Designing a minibinder against the phosphatase PrpC

The starting design is a 68-residue minibinder modelled against the serine/threonine protein phosphatase PrpC from Sphaerotilaceae. All structures and binding effects described here come from computation, and none is an experimental measurement.

Target: MAAPTLSTGSPGLSIRRAHLLQAIEADQPCGDAVGCWLADESHGADGLLAVIDGLGHGPEAAQAAQVALQTLGAAPERPLSELFARLDRALFATRGAAIGLLRIDGQRLLHAGVGNTRLLHWRAQGLVRLVSQNGIVGGGLPSPVVETEHPLQAGDWLLLFTDGLDERVRLPLRLPEWQRDPATLCQHLMQHARAGRDDAGVMVVQIGALA

Starting design: DDVSITLTQRKLRPGVQRYSATVTDADGGKATKSVDLDAEEIARRESVTLRVTLRSGKVYDVVIPLAR

Co-folded model of the target and the binder:
Amino acid sequence: MAAPTLSTGSPGLSIRRAHLLQAIEADQPCGDAVGCWLADESHGADGLLAVIDGLGHGPEAAQAAQVALQTLGAAPERPLSELFARLDRALFATRGAAIGLLRIDGQRLLHAGVGNTRLLHWRAQGLVRLVSQNGIVGGGLPSPVVETEHPLQAGDWLLLFTDGLDERVRLPLRLPEWQRDPATLCQHLMQHARAGRDDAGVMVVQIGALA
Amino acid sequence: DDVSITLTQRKLRPGVQRYSATVTDADGGKATKSVDLDAEEIARRESVTLRVTLRSGKVYDVVIPLAR
């Protein structure tokens, strides 16, 4: 008789990341932002990832994005639904923002998003778009904000970007080895997937196995 | 590894823009590279590439799309 084996010793996940922000207008701040708050900056991948598209343009969009970053950074460990409630309150006096949040918790990926930010989960099985709810953070949230859970494993990539990039971005089926780092992929996306005349922001996250 | 790339532009004078790429690498430091382009160059090109070399010796070829 063989007992089922429970694997509690799976290696944790590691994280490599890069981001790229571009303000579209001269002498204006970028209205897009990204954030990453790891539970332990020196170890593991657990934490919160954010992409923020401040509504409007110039200083007002940048203000909304910065208020959102500050709000998230004050208590990034809180549940995603609570974070959205805090964001909605904090952004009330601003133009508002579209916001996508990812939480890495062991080998779980939690997602919630409001507005038109783009979040892609690139797995061996293919590219999956993590779908956000309609709305503007700071202008009243969907009731409820829906959280979804996805398995996360070494070899996965996470792409978080604003609508300055085309949501139908065509990714190569297989990246050459020199192009498989986050910074190179950020630059590739900015070069080949730019959409319209808007600020652009992207964060690329590569998930590995923790040694 | 955490890499931050920020692309900015500044109007220097009528018809001349400064495009800058700032790269921060948690292990390698921070550096900025800039180029000044006139209106004819901006209209003609789709992008410009700046080679940013950090104090650590790491090199990033940063592509700046010339969006208008």
């Amino acid at each position: 008789m063989a007992a089922p084996t429970l694997s509690t010793g799976s290696p944790g996940l590691s994280i490599r990341r890069a981001h790229l922000l571009q303000a579209i207008e001269a002498d204006q701040p970028c209205g897009d932002a990204v954030g990453c708050w790891l539970a332990d900056e020196s170890h593991g991948a657990d934490g919160l990832l954010a992409v923020i598209d401040g509504l409007g343009h110039g200083p007002e969009a940048a203000q909304a994005a910065q208020v959102a970053l500050q709000t998230l950074g004050a208590a990034p460990e809180r549940p995603l639904s609570e974070l959205f409630a805090r964001l909605d309150r904090a952004l009330f006096a601003t133009r508002g923002a579209a916001i996508g949040l990812l939480r890495i918790d062991g080998q779980r990926l939690l997602h919630a998003g409001v507005g038109n930010t783009r979040l892609l989960h690139w797995r061996a099985q293919g590219l999956v778009r993590l779908v956000s709810q309609n709305g503007i953070v700071g202008g009243g949230l969907p009731s409820p904000v829906v959280e979804t859970e996805h398995p996360l494993q070494a070899g996965d990539w996470l792409l978080l970007f604003t609508d300055g990039l085309d949501e139908r971005v065509r990714l190569p089926l297989r990246l050459p080895e020199w192009q498989r780092d986050p910074a190179t992929l950020c630059q590739h996306l900015m070069q080949h997937a730019r959409a319209g005349r808007d600020d652009a922001g992207v964060m690329v996250v590569q998930i590995g196995a923790l040694a | 590894d955490d890499v931050s790339i920020t692309l900015t532009q500044r109007k220097l004078r009528p018809g001349v823009q400064r495009y800058s790429a700032t790269v921060t690498d948690a292990d390698g430091g921070k550096a900025t590279k800039s180029v000044d382009l006139d209106a004819e160059e901006i209209a003609r090109r789709e992008s410009v590439t700046l080679r940013v070399t950090l104090r650590s010796g790491k090199v990033y070829d940063v592509v700046i799309p010339l969006a208008r």

The binder lays its first strand alongside a target strand, with V3, I5 and L7 making backbone hydrogen bonds to target R17, H19 and L21. Binder D2 forms a salt bridge with target R17, and binder Q9, R10 and K11 meet the target loop at A26 and D27. In the binder's fifth strand, V63 lies against target helix residues Q187 and Q191, while the terminal R68 reaches target R197. Each candidate is made from, and compared with, the working design, the most favorable one up to that point.

Candidate 1. Q17->K leaves predicted affinity about the same. Binder Q17, in the second strand, only grazes target A26, and lysine finds no lasting contact. Binder Q9 gains a hydrogen bond to the backbone of target I24, without evident benefit. Position 17 appears peripheral, and the mutation is not kept.

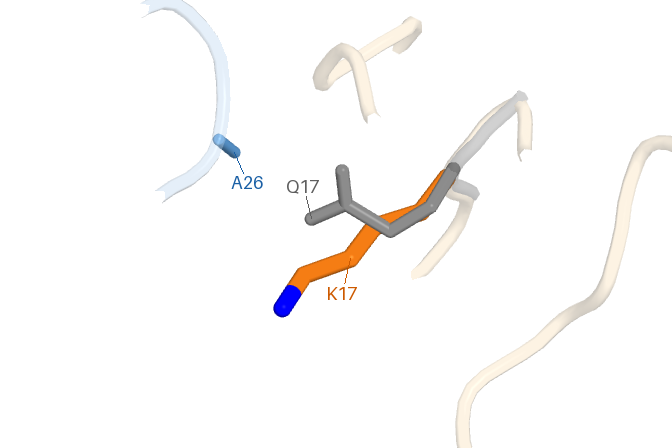
Q17->K near target A26, with the old side chain in gray, the new one in orange and target residues in blue. Here and below, any dashes link polar atoms that lie close in one sampled model; the text counts only contacts that most of the models share.

Candidate 2. I5->W is predicted to weaken binding greatly. Binder I5 pairs through its backbone with target H19 and L21, and rests its side chain against L20 and Q187. With tryptophan, the binder cannot be placed reliably. The large ring probably does not fit between the target's strand and helix, so I5 stays.

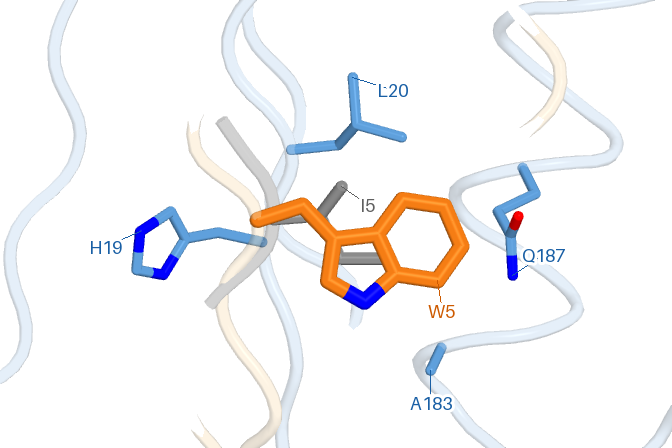
I5->W laid onto the earlier design's pose, with target H19, L20, A183 and Q187.

Candidate 3. With R10->Q and K11->L together, predicted affinity falls steeply. Binder R10 lies against target D27, while K11 touches A26 and makes a backbone hydrogen bond to D27. The candidate has no dependable binding arrangement. Removing positive charge beside an acidic loop is a plausible cause, though the pair cannot show which mutation matters. Both are dropped.

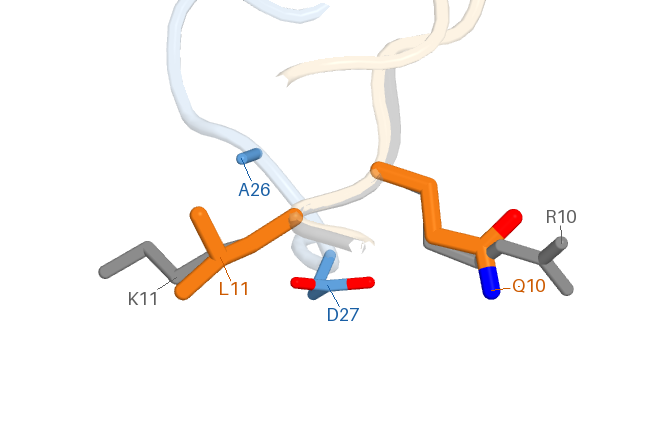
R10->Q and K11->L laid onto the earlier design's pose, with target A26 and D27.

Candidate 4. K11->E alone is predicted to diminish binding severely. The lysine's contacts with target A26 and D27 give way to an uncertain placement of the whole binder. Glutamate could make the same backbone bond, so the side chain is the likely problem: it brings negative charge toward a loop already carrying E25 and D27. K11 is retained.

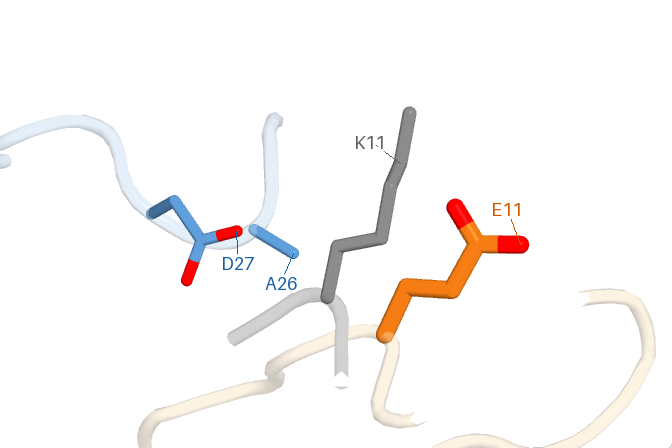
K11->E beside target A26 and D27.

Candidate 5. Predicted affinity decreases sharply with P65->A. Binder P65, in the fifth strand, only brushes target Q22 and M190, yet the alanine version has no trustworthy docked position. Such light contacts do not explain the loss. Proline restricts the backbone and may hold this segment in a suitable shape, and it remains in place.

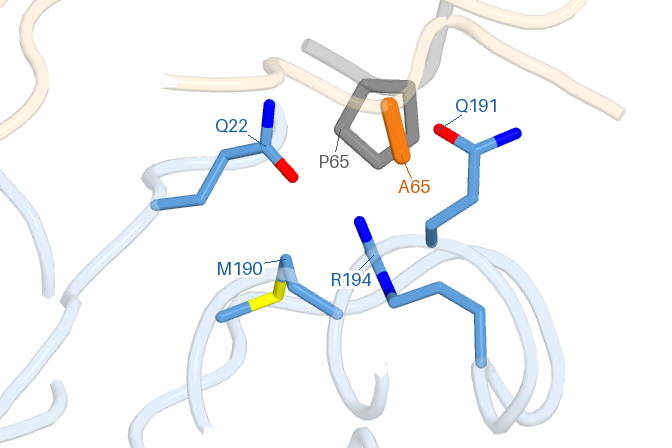
P65->A near target Q22, M190, Q191 and R194.

Candidate 6. A67->L is predicted to strengthen binding. In the binder's terminal loop, alanine scarcely reaches target I24, whereas leucine settles against Q22, I24 and R194. The longer nonpolar side chain probably covers I24 and the hydrocarbon portions of its polar neighbors. This candidate becomes the working design.

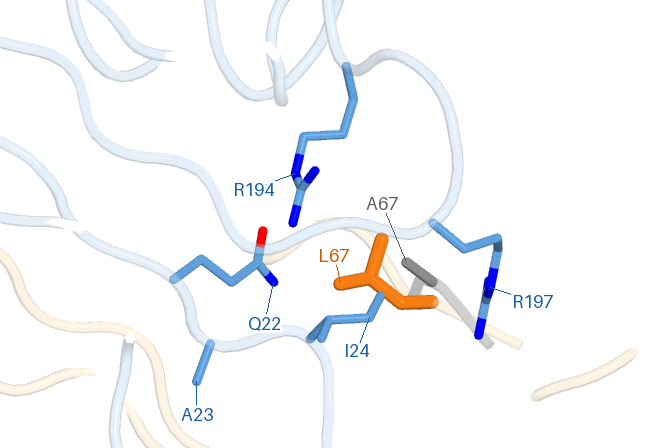
A67->L among target Q22, A23, I24, R194 and R197.

Candidate 7. T6->E has essentially no effect on predicted affinity. Both threonine and glutamate merely skim target L21, and a new contact between binder D1 and target R16 brings no clear gain. Side chains alternate sides along a strand, so position 6 likely points away from the surface that I5 and L7 cover. T6 stays.

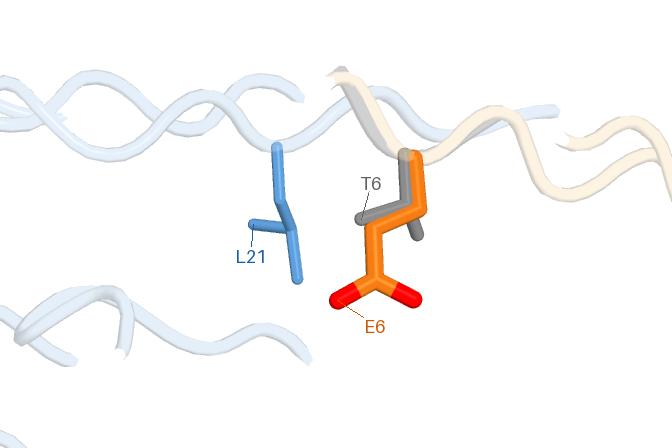
T6->E beside target L21.

Candidate 8. Q9->Y is predicted to weaken binding substantially. Binder Q9 touches target A26 and pairs through its backbone with D27. Tyrosine preserves both interactions, adds contact with E25 and hydrogen-bonds to the backbone of I24 and A26, while binder R10 loses its contact with D27. These changes do not readily explain so large a drop, though tyrosine may sit awkwardly in the loop. Extra contacts need not make a better design, and the mutation is discarded.

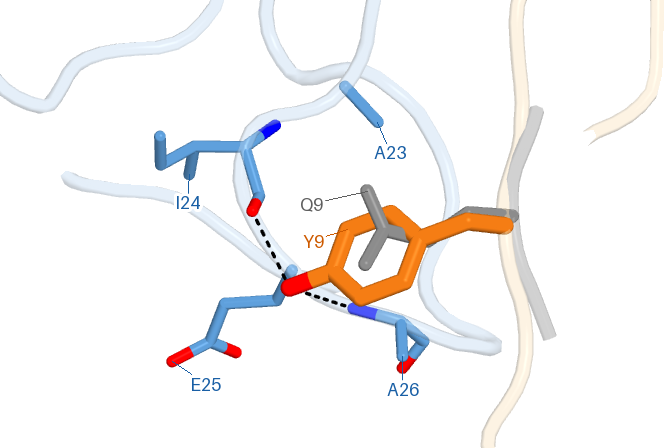
Q9->Y beside target A23, I24, E25 and A26.

Candidate 9. Combining I5->K with R10->H makes predicted affinity fall a long way. Binder I5 had rested on target L20 and Q187, and R10 on D27, but now no convincing complex emerges. Burying a charge beside L20 could be costly, as could losing a dependable positive charge near D27. The effects cannot be separated, and neither mutation is kept.

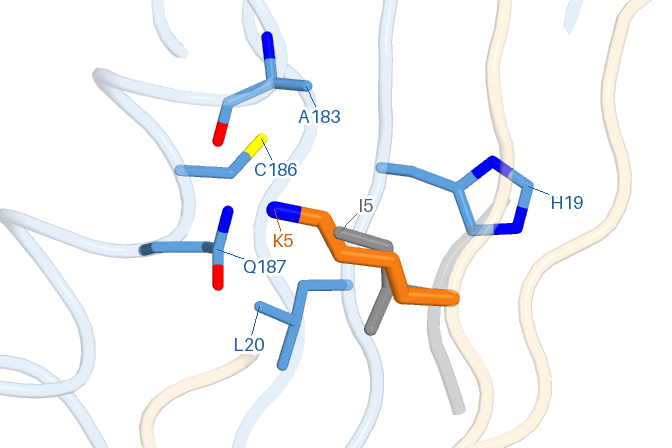
I5->K laid onto the earlier design's pose, with target H19, L20, A183, C186 and Q187.

Candidate 10. D1->N leaves predicted affinity roughly level. The binder's first residue makes the same backbone hydrogen bond with target R17 whether it is aspartate or asparagine. That bond needs no particular side chain, which may be why the charge is dispensable. The working design keeps D1.

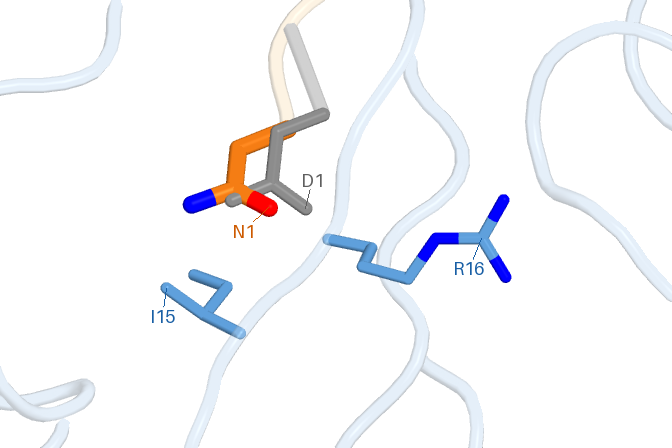
D1->N near target I15 and R16.

Candidate 11. Together, D1->N and R68->W are predicted to diminish binding. Binder N1 maintains the backbone bond with target R17, and W68 keeps the one to R197 while adding contact with that residue. Since D1->N alone was neutral, R68->W is the likelier cause, although the contacts do not show why. Neither is carried forward.

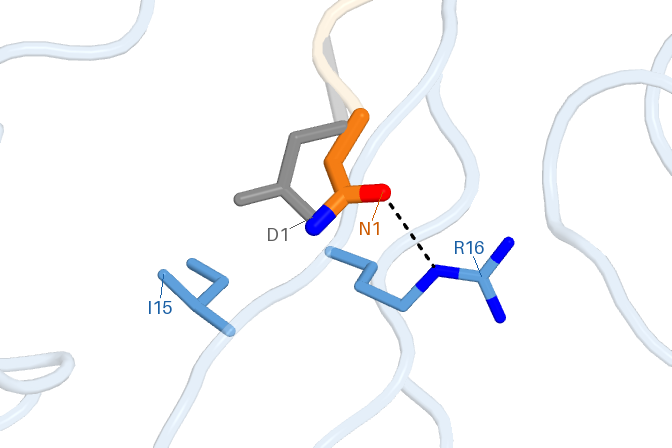
D1->N, one of this candidate's mutations, near target I15 and R16.

Candidate 12. With I5->T, predicted affinity decreases greatly. Isoleucine's contacts with target H19, L20, L21 and Q187 are replaced by a complex too uncertain to interpret. Threonine is branched like isoleucine but smaller and polar, so it probably covers L20 poorly. Read alongside the tryptophan and lysine candidates, this suggests that both size and nonpolar character matter here. I5 remains.

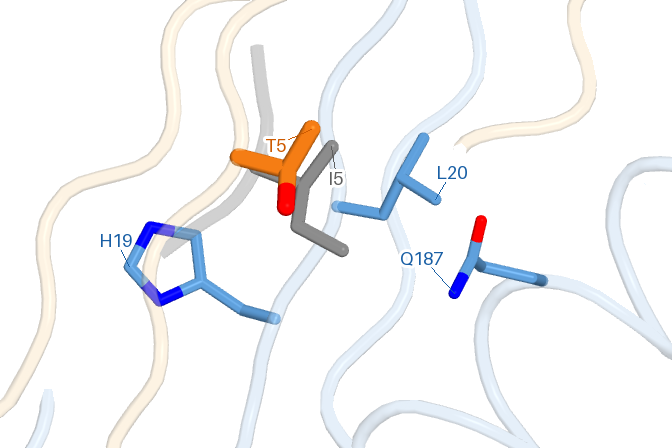
I5->T laid onto the earlier design's pose, with target H19, L20 and Q187.

Candidate 13. L67->I is predicted to leave binding about as strong as before. Isoleucine still meets target I24 and R194, trading Q22 for R197. Elsewhere, binder D1 picks up target R16 and binder Q9 picks up E25. The patch seems to accept either branched nonpolar shape, and L67 is retained.

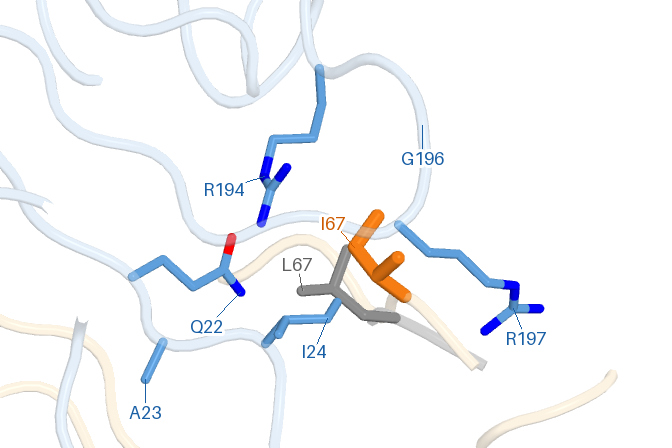
L67->I among target Q22, A23, I24, R194, G196 and R197.

Candidate 14. V63->I is predicted to boost binding. Like valine, isoleucine at binder position 63 makes a backbone hydrogen bond to target Q187 and leans on Q191, while binder V3 loses contact with target A18. No new contact accounts for the gain, but the extra carbon may fit more snugly against the helix. The mutation joins L67 in the working design.

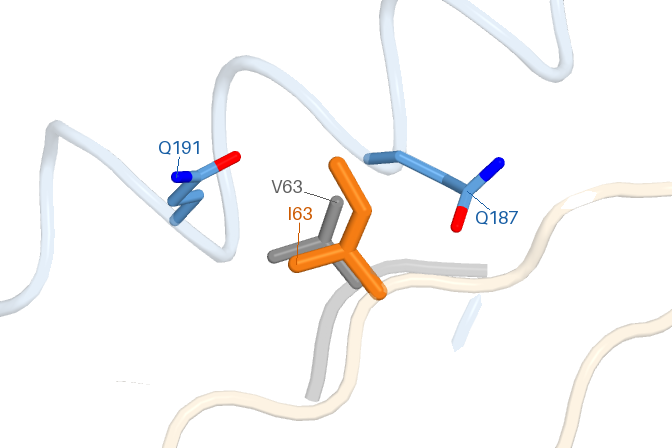
V63->I against target Q187 and Q191.

Candidate 15. Predicted affinity rises when Q9->H and D61->P are made together. Binder H9 preserves glutamine's contact with target A26 and its backbone pairing with D27, and adds contact with E25 and a hydrogen bond to the A26 backbone. Binder K11 regains its contact with A26. In the fifth strand, P61 keeps aspartate's backbone bond to target Q187. Histidine may suit the loop better than the larger tyrosine, and proline may stiffen its own segment, but neither is tested alone. Both are carried forward.

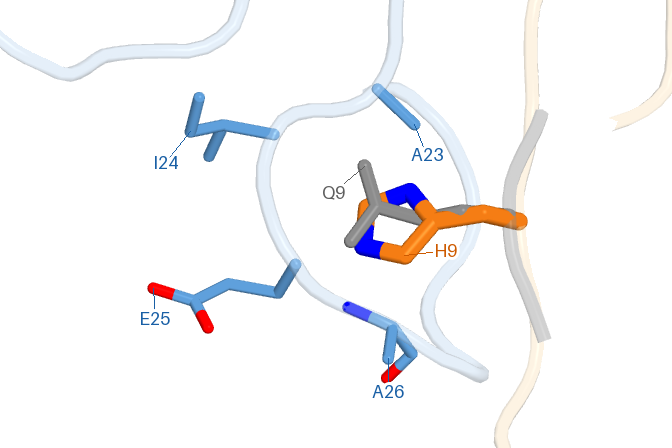
Q9->H beside target A23, I24, E25 and A26.

This last working design is the best overall, carrying Q9->H, D61->P, V63->I and A67->L. Its predicted affinity is far higher than that of the starting design, and its interface is modelled with confidence.

Final design: DDVSITLTHRKLRPGVQRYSATVTDADGGKATKSVDLDAEEIARRESVTLRVTLRSGKVYPVIIPLLR

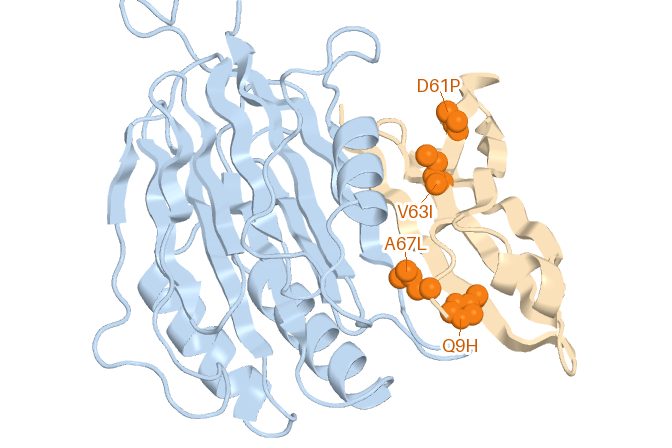
The final complex, with the target in pale blue, the binder in pale orange and side chains that differ from the start as orange spheres.

Against this target, the predictions favor a binder strand that pairs with target R17, H19 and L21 and continues to the loop at D27. Binder position 5 needs a medium-sized nonpolar side chain against target L20 and Q187, and isoleucine is the only one tried that serves. Binder D2, V3, S4 and L7 also line this strand, though their side chains are untested. At the acidic loop, the favored designs keep positive charge at binder positions 10 and 11, with the direct evidence at 11.

Along the target helix and nearby I24, the predictions favor isoleucine at binder position 63, proline at 65, and leucine or isoleucine at 67. H9 and P61 are supported only as a pair, while positions 1, 6 and 17 tolerate the substitutions tried. The changes to avoid are bulky or polar residues at 5, an acid at 11, tyrosine at 9, alanine at 65 and probably tryptophan at 68.